Q: What chemical problem does this site pose?

A: The target, ribosomal RNA large subunit methyltransferase H from a Pseudobdellovibrionaceae bacterium, offers a largely helical surface where aromatic and aliphatic groups lie among amides and acids. A binder must cover the greasy parts without stranding polar groups. All structures and binding effects here come from computation, not measurement.

Q: The target sequence is: MKSVLFDYKTTKEEWFEQAVLQYSKKISHYAEFEIQSLKTMKHGRDEAALKKQYEESELFKKLSPDDYVILFEETGKALNSEEFAEQISKAENSGKKRIVYIVGGAYGVTDDIKQRSHAQISLSLMVMNHLVAETVVLEQIYRAYTIKNRIPYHNI

The 64-residue minibinder starts as: MTKIYVRARDVEKDGEPLVAIKLRIIDDKGENYLSLPLTEEVKESFYENLREMAKNGVTVIIEN

In silico complex, binder last:
């Protein structure tokens, strides 16, 4: 099954590019996986609602009815690694063609994307840099696949 | 309150020096683990991200 993480921030941090390469390789042992950047508005415009609307518009251009959407945002359900692995299995058994992972931005997410998503999962993102939050999501995706394939990685 | 415990160890892979940075991220919702083998030249930019989080209320603890 194909999978993609859409990244709203395209900050050129080389440590994150190194992390992306490593996690993409690891996850690709189990699934077709890629990271795609979405356009975002500059933060200094001081209009959080407009930024959310723009990011939603760019995201919806990339979504299809065949997408199973997993949304990471602070009001979602807190899951342990085994529970998250079950969510991925549910997505793979849904009849959808692609899993889409969304990590919510600093201003939160719109109700429209919450309604479009099939699962809303909580991470602690308070004061966390967005690139660090995305890297944590990448680790959780990889860990979920090791659990699903009974690989002894989960307990580190 | 979010706490991040940071360990770093010098390692080699295929003759290249790397720094294996491991994070243990703890908050009221549980724990997350992160392991990043990075090149030495990008280690400082990663630590700049940790310092930014520390300025914004994250407790960052460096372990040996």
């Amino acid at each position: 099954m194909k999978s993609v993480l859409f990244d709203y921030k395209t900050t050129k941090e080389e440590w994150f590019e190194q992390a992306v390469l490593q996690y993409s390789k690891k996850i690709s042992h189990y699934a077709e996986f890629e990271i795609q950047s979405l356009k975002t508005m500059k933060h200094g415009r001081d209009e959080a609602a407009l930024k959310k609307q723009y990011e939603e518009s760019e995201l919806f251009k990339k979504l299809s009815p065949d997408d199973y959407v997993i949304l990471f945002e602070e009001t979602g359900k807190a899951l342990n690694s085994e529970e998250f692995a079950e969510q991925i299995s549910k997505a793979e058994n849904s009849g959808k063609k692609r899993i889409v992972y969304i990590v919510g931005g600093a201003y939160g997410v719109t109700d429209d994307i919450k309604q479009r998503s099939h699962a809303q999962i909580s991470l602690s993102l308070m004061v966390m840099n967005h690139l660090v939050a995305e890297t944590v999501v990448l680790e959780q995706i990889y860990r979920a696949y090791t659990i699903k394939n009974r690989i002894p990685y989960h307990n580190i | 309150m979010t706490k991040i415990y940071v360990r770093a160890r010098d390692v080699e892979k295929d003759g290249e020096p790397l720094v294996a940075i491991k994070l243990r991220i703890i908050d009221d919702k549980g724990e997350n683990y992160l392991s990043l083998p990075l090149t030495e030249e990008v280690k400082e930019s990663f630590y700049e991200n940790l310092r930014e989080m520390a300025k914004n209320g994250v407790t960052v603890i460096i372990e040996n």

Binder D27 hydrogen-bonds to target S124, and binder V42 rests against target E14, W15 and Q18. Do D27->R and V42->R reduce predicted affinity?

A: Yes, sharply, and no reliable pose emerges. Arginine may be too long for either spot, but the two effects cannot be separated.

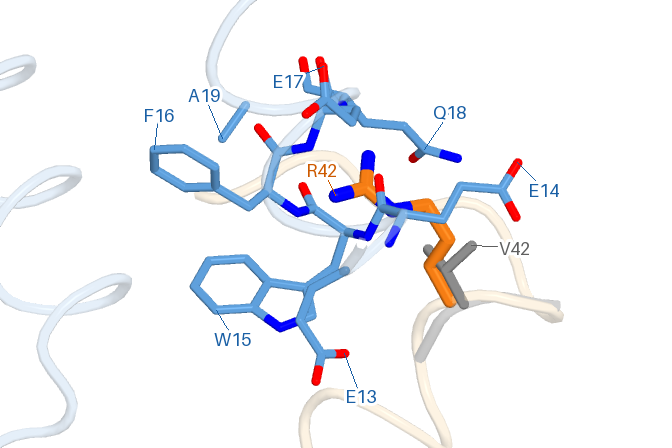
V42->R near target E14, W15 and Q18, overlaid on the earlier pose, with the old side chain gray, the new orange and the target blue. Dashes in these pictures mark polar contacts in a single prediction; the text follows the consensus of the predictions, so the two can differ.

Q: Binder K29 hydrogen-bonds to target S122 and the E74 backbone, L34 lies against target Y23 and T135, and S45 grazes target E13 and W15. Would K29->E, L34->K and S45->M be a step backward?

A: Yes, predicted binding worsens greatly, with no dependable placement. Losing lysine's hydrogen-bond donor or burying a charge at 34 could each contribute.

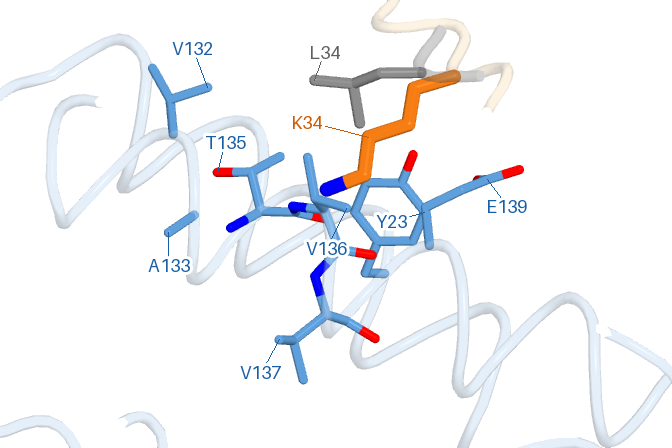
L34->K near target Y23, T135 and V136, overlaid on the earlier pose.

Q: Characterise V42->N alone, replacing that valine against target E14, W15 and Q18.

A: Strongly unfavourable in the prediction, which finds no convincing pose. In this sequence, an amide may not compensate for the lost nonpolar contact.

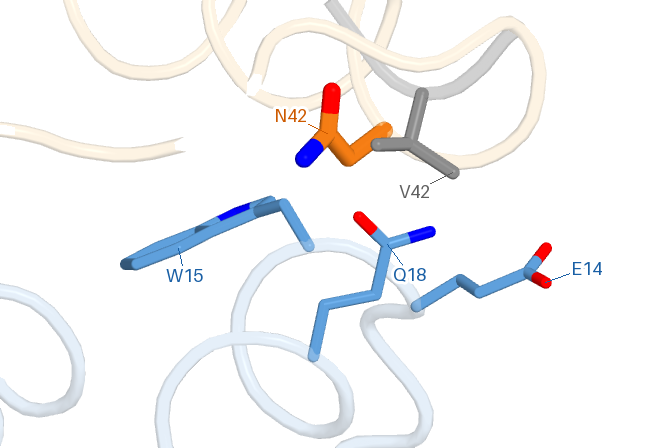
V42->N beside target E14, W15 and Q18, overlaid on the earlier pose.

Q: Binder S35, in the third strand, only brushes target Y23. Up, down or flat for S35->D?

A: Predicted binding goes up, making this the best design so far. Aspartate also just brushes Y23, and binder L34 loses contact with that ring, so the contacts don't explain the gain.

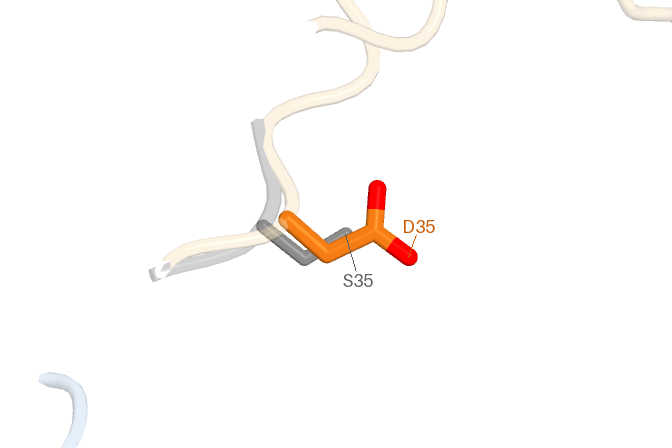
S35->D, with no target residue close enough to draw.

Q: Binder L34 now meets target T135, V136 and E139, V42 keeps its partners, and M53 covers target M128, N129 and V132. Do L34->H, V42->I and M53->F weaken binding?

A: Yes, modelled binding falls steeply and the pose becomes uncertain. Rigid rings may fit poorly where flexible chains sat, though no single change can be blamed.

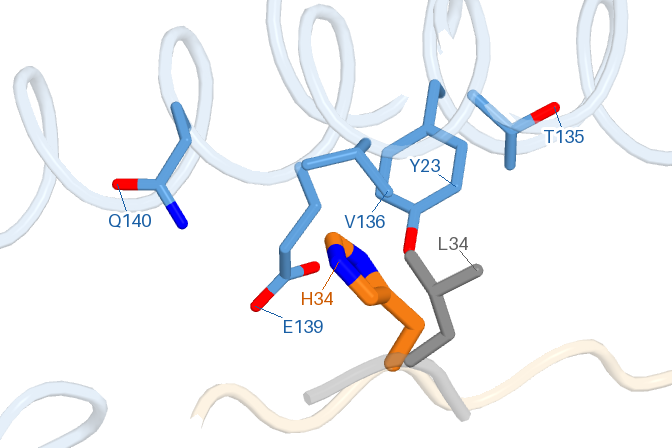
L34->H near target T135, V136 and E139, overlaid on the earlier pose.

Q: Binder P37 touches target Q22 and hydrogen-bonds to it through the backbone, while V42 still meets target E14, W15 and Q18. Would P37->D with V42->N set the binder back?

A: No, it is a predicted step forward, and both are kept. The D37 backbone bonds to target Q18 and Q22, while N42 bonds to Q18 and stays against E14 and W15. The binder's D35 backbone and L36 engage target Y23, although T39 loses contacts with Q18.

Replacing proline frees a backbone NH and may let the strand settle. Since V42->N fared badly alone, its effect apparently depends on D35, D37 or both.

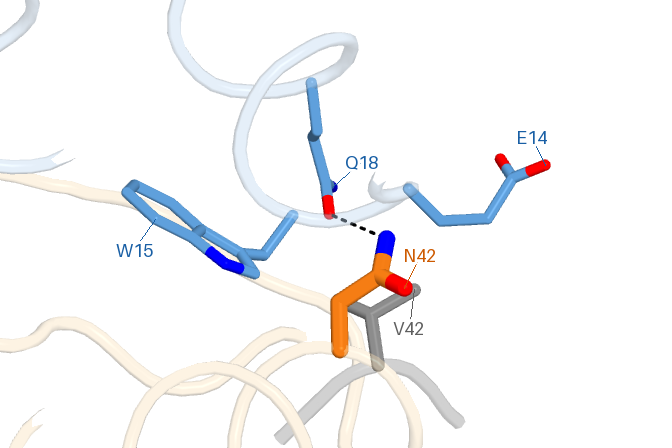
V42->N with target E14, W15 and Q18.

Q: Binder L34 sits on target T135 and V136. How would you characterise L34->I?

A: Favourable: predicted binding improves, and isoleucine stays. It touches the same pair, while binder residues 37, 39 and 42 lose hydrogen bonds to target Q18. The contacts offer no clear reason, but isoleucine's beta branching generally suits a strand.

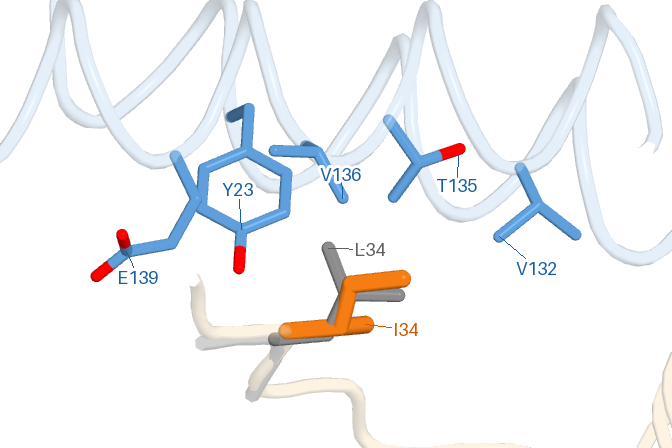
L34->I among target Y23, T135, V136 and E139.

Q: Binder N32 touches target V136 and hydrogen-bonds to Q140. Up, down or flat for N32->D?

A: Far down in the model, with no trustworthy pose. The added negative charge may be unwelcome with binder D27 also present.

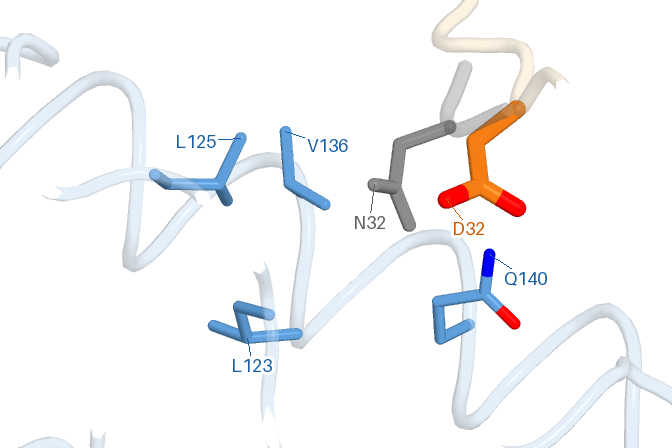
N32->D near target V136 and Q140, overlaid on the earlier pose.

Q: Binder F46, in the helix, leans on target W15. Does F46->Y lower affinity?

A: Yes, predicted affinity drops heavily. Tyrosine still meets W15 and the hydrogen bonds to target Q18 return, but binder L36 leaves W15 and N49 loses a bond to target E13. The extra hydroxyl may crowd a nonpolar space.

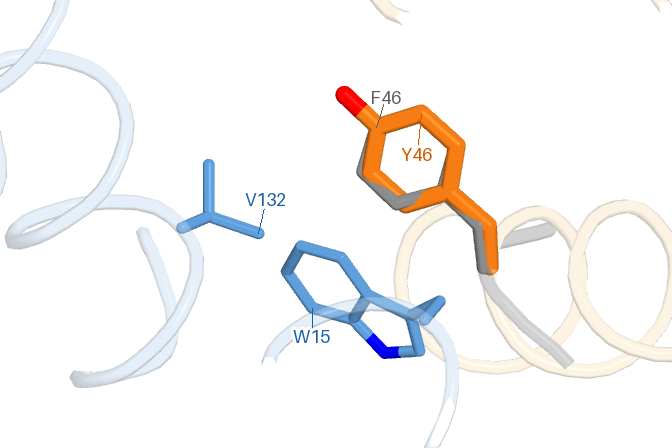
F46->Y beside target W15 and V132.

Q: Binder E31 and V58 skim target Q140 and V127, respectively. Binder N49 hydrogen-bonds to target E13 and N129 and touches W15. Would E31->V, N49->T and V58->A be a step backward?

A: No, computed binding improves, and all three join the best design so far. T49 hydrogen-bonds to target W15 and nestles against it and N129, while V31 and A58 make no lasting contact. Binder K29 gains packing against target S122. A compact hydroxyl-bearing side chain plausibly suits 49, but the credit cannot be divided.

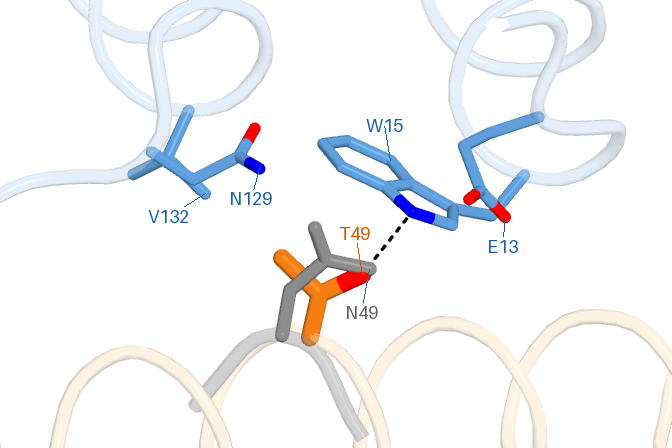
N49->T with target E13, W15, N129 and V132.

Q: Binder T39 has no stable partner, F46 meets target W15, and T49 meets W15 and N129. Characterise T39->H, F46->M and T49->H.

A: Unfavourable: predicted binding suffers. H39 reaches target Q18, M46 stays on W15, and H49 spreads across target E13, W15, N129 and L131, bonding to N129. However, binder E52 loses its bond to N129, and the hydrogen bond from 49 to W15 goes. Broader contact need not mean better fit.

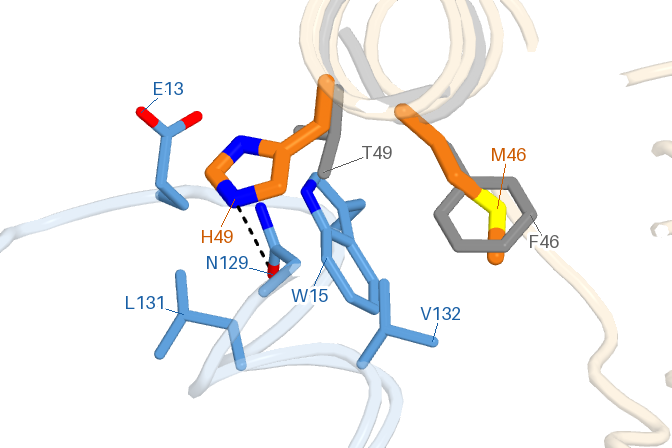
T49->H and F46->M near target W15, N129 and L131.

Q: Binder Y47 makes no persistent target contact. Up, down or flat for Y47->L?

A: Roughly flat in the prediction, so tyrosine stays. Leucine finds no partner either, and binder T49 and E52 lose contacts with target N129 at little apparent cost.

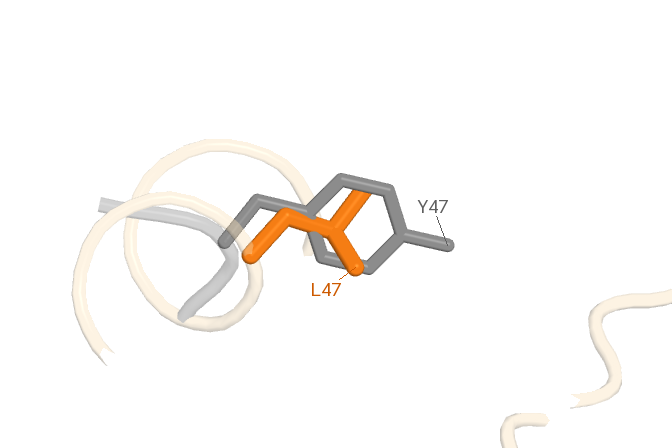
Y47->L, with no target residue near enough to show.

Q: Binder L38 lies on target W15 and Q18, S45 grazes E13 and W15, and F46 meets W15. Do L38->V, S45->R and F46->Y reduce affinity?

A: Yes, predicted affinity is much lower, and the binder shifts. V38 loses steady contact, R45 forms a salt bridge with target E47, and Y46 meets target D46 and E47, bonding to the D46 backbone. These contacts probably cannot replace the grip on W15.

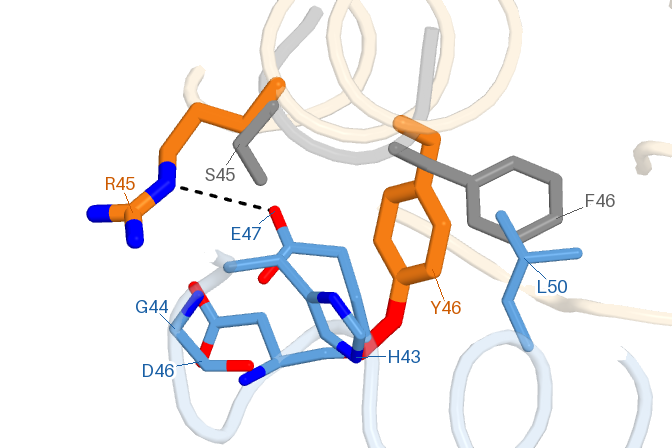
F46->Y and S45->R near target D46 and E47, with the old binder overlaid on the new pose.

Q: Binder N32 still meets target V136 and Q140. Would N32->D be a step backward in the present sequence?

A: Yes, modelled binding again worsens greatly, without a credible pose. The changes kept at 31, 49 and 58 do not make the acid acceptable.

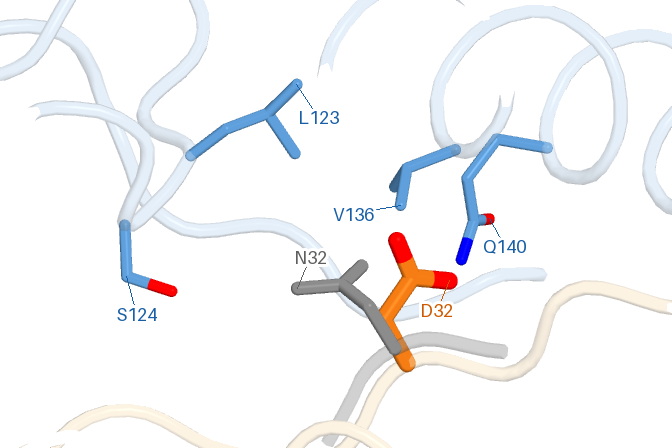
N32->D near target S124, V136 and Q140, overlaid on the earlier pose.

Q: Characterise N32->D together with D27->S, which replaces the binder aspartate bonded to target S124.

A: Neutral: predicted binding is about the same, and neither is kept. D32 holds asparagine's contacts with target V136 and Q140, while S27 scarcely reaches S124. D27->S thus offsets the penalty, suggesting that this region tolerates one binder acid but not both.

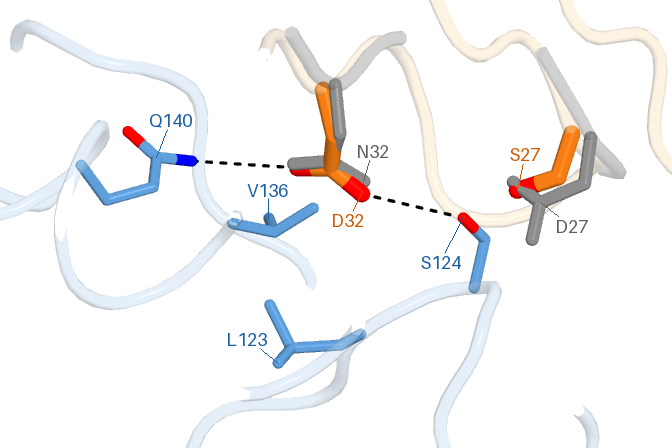
N32->D and D27->S near target S124, V136 and Q140.

Q: Binder T39 lacks a steady partner, S45 skims target E13 and W15, and T49 holds W15 and N129. Up, down or flat for T39->I, S45->D and T49->E?

A: Predicted binding is far down, with no reliable pose. The new acids may repel target E13, though none of the changes is isolated.

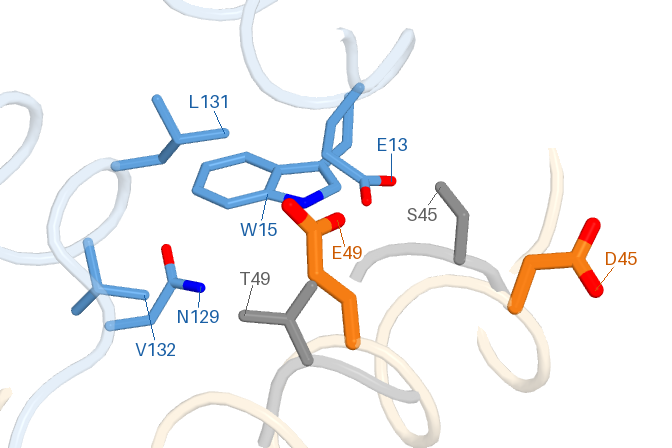
T49->E and S45->D near target E13, W15 and N129, overlaid on the earlier pose.

Q: Binder E41 has no lasting target contact. Does E41->K reduce affinity?

A: No, predicted affinity stays about level, and glutamate remains. Lysine forms a salt bridge with target E14, perhaps too exposed to water to add much.

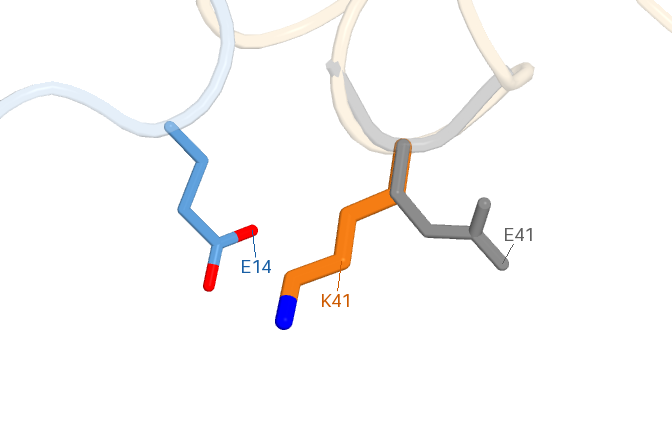
E41->K beside target E14.

Q: Which design comes out best overall?

A: The one carrying E31->V, L34->I, S35->D, P37->D, V42->N, N49->T and V58->A. It is predicted to bind far better than the start, with a confidently modelled interface.

Its sequence is: MTKIYVRARDVEKDGEPLVAIKLRIIDDKGVNYIDLDLTEENKESFYETLREMAKNGATVIIEN

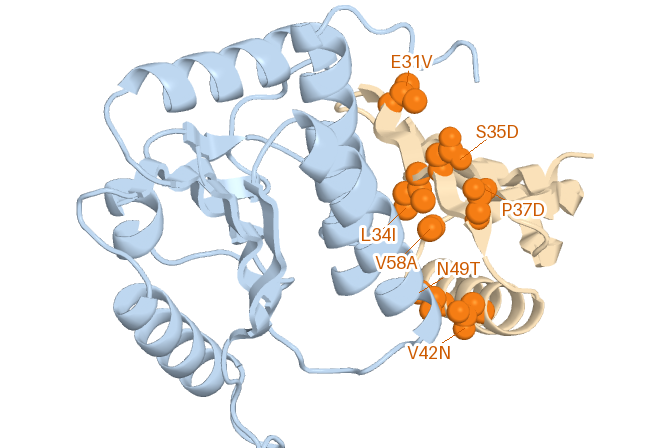
The final complex, with the target pale blue, the binder pale orange and the changed side chains as orange spheres.

Q: What does this target want from a binder?

A: The predictions favour nonpolar cover for target W15 from binder L38 and F46, flanked by the small polar N42 and T49. Along the strand, they favour isoleucine at 34 against target T135 and V136, leucine at 36 against A19 and Y23, and aspartates at 35 and 37, whose backbones bond to Y23 and Q22. Binder M53 covers target M128, N129 and V132, while D27, K29 and N32 hydrogen-bond to target S124, S122 and Q140, respectively.

They disfavour tyrosine at binder position 46 and acids at both 27 and 32. Less certainly, since these came with other changes, they argue against lysine or histidine at 34 and larger side chains at 49. An added salt bridge alone promises little, and asparagine at 42 is favoured only alongside the altered strand.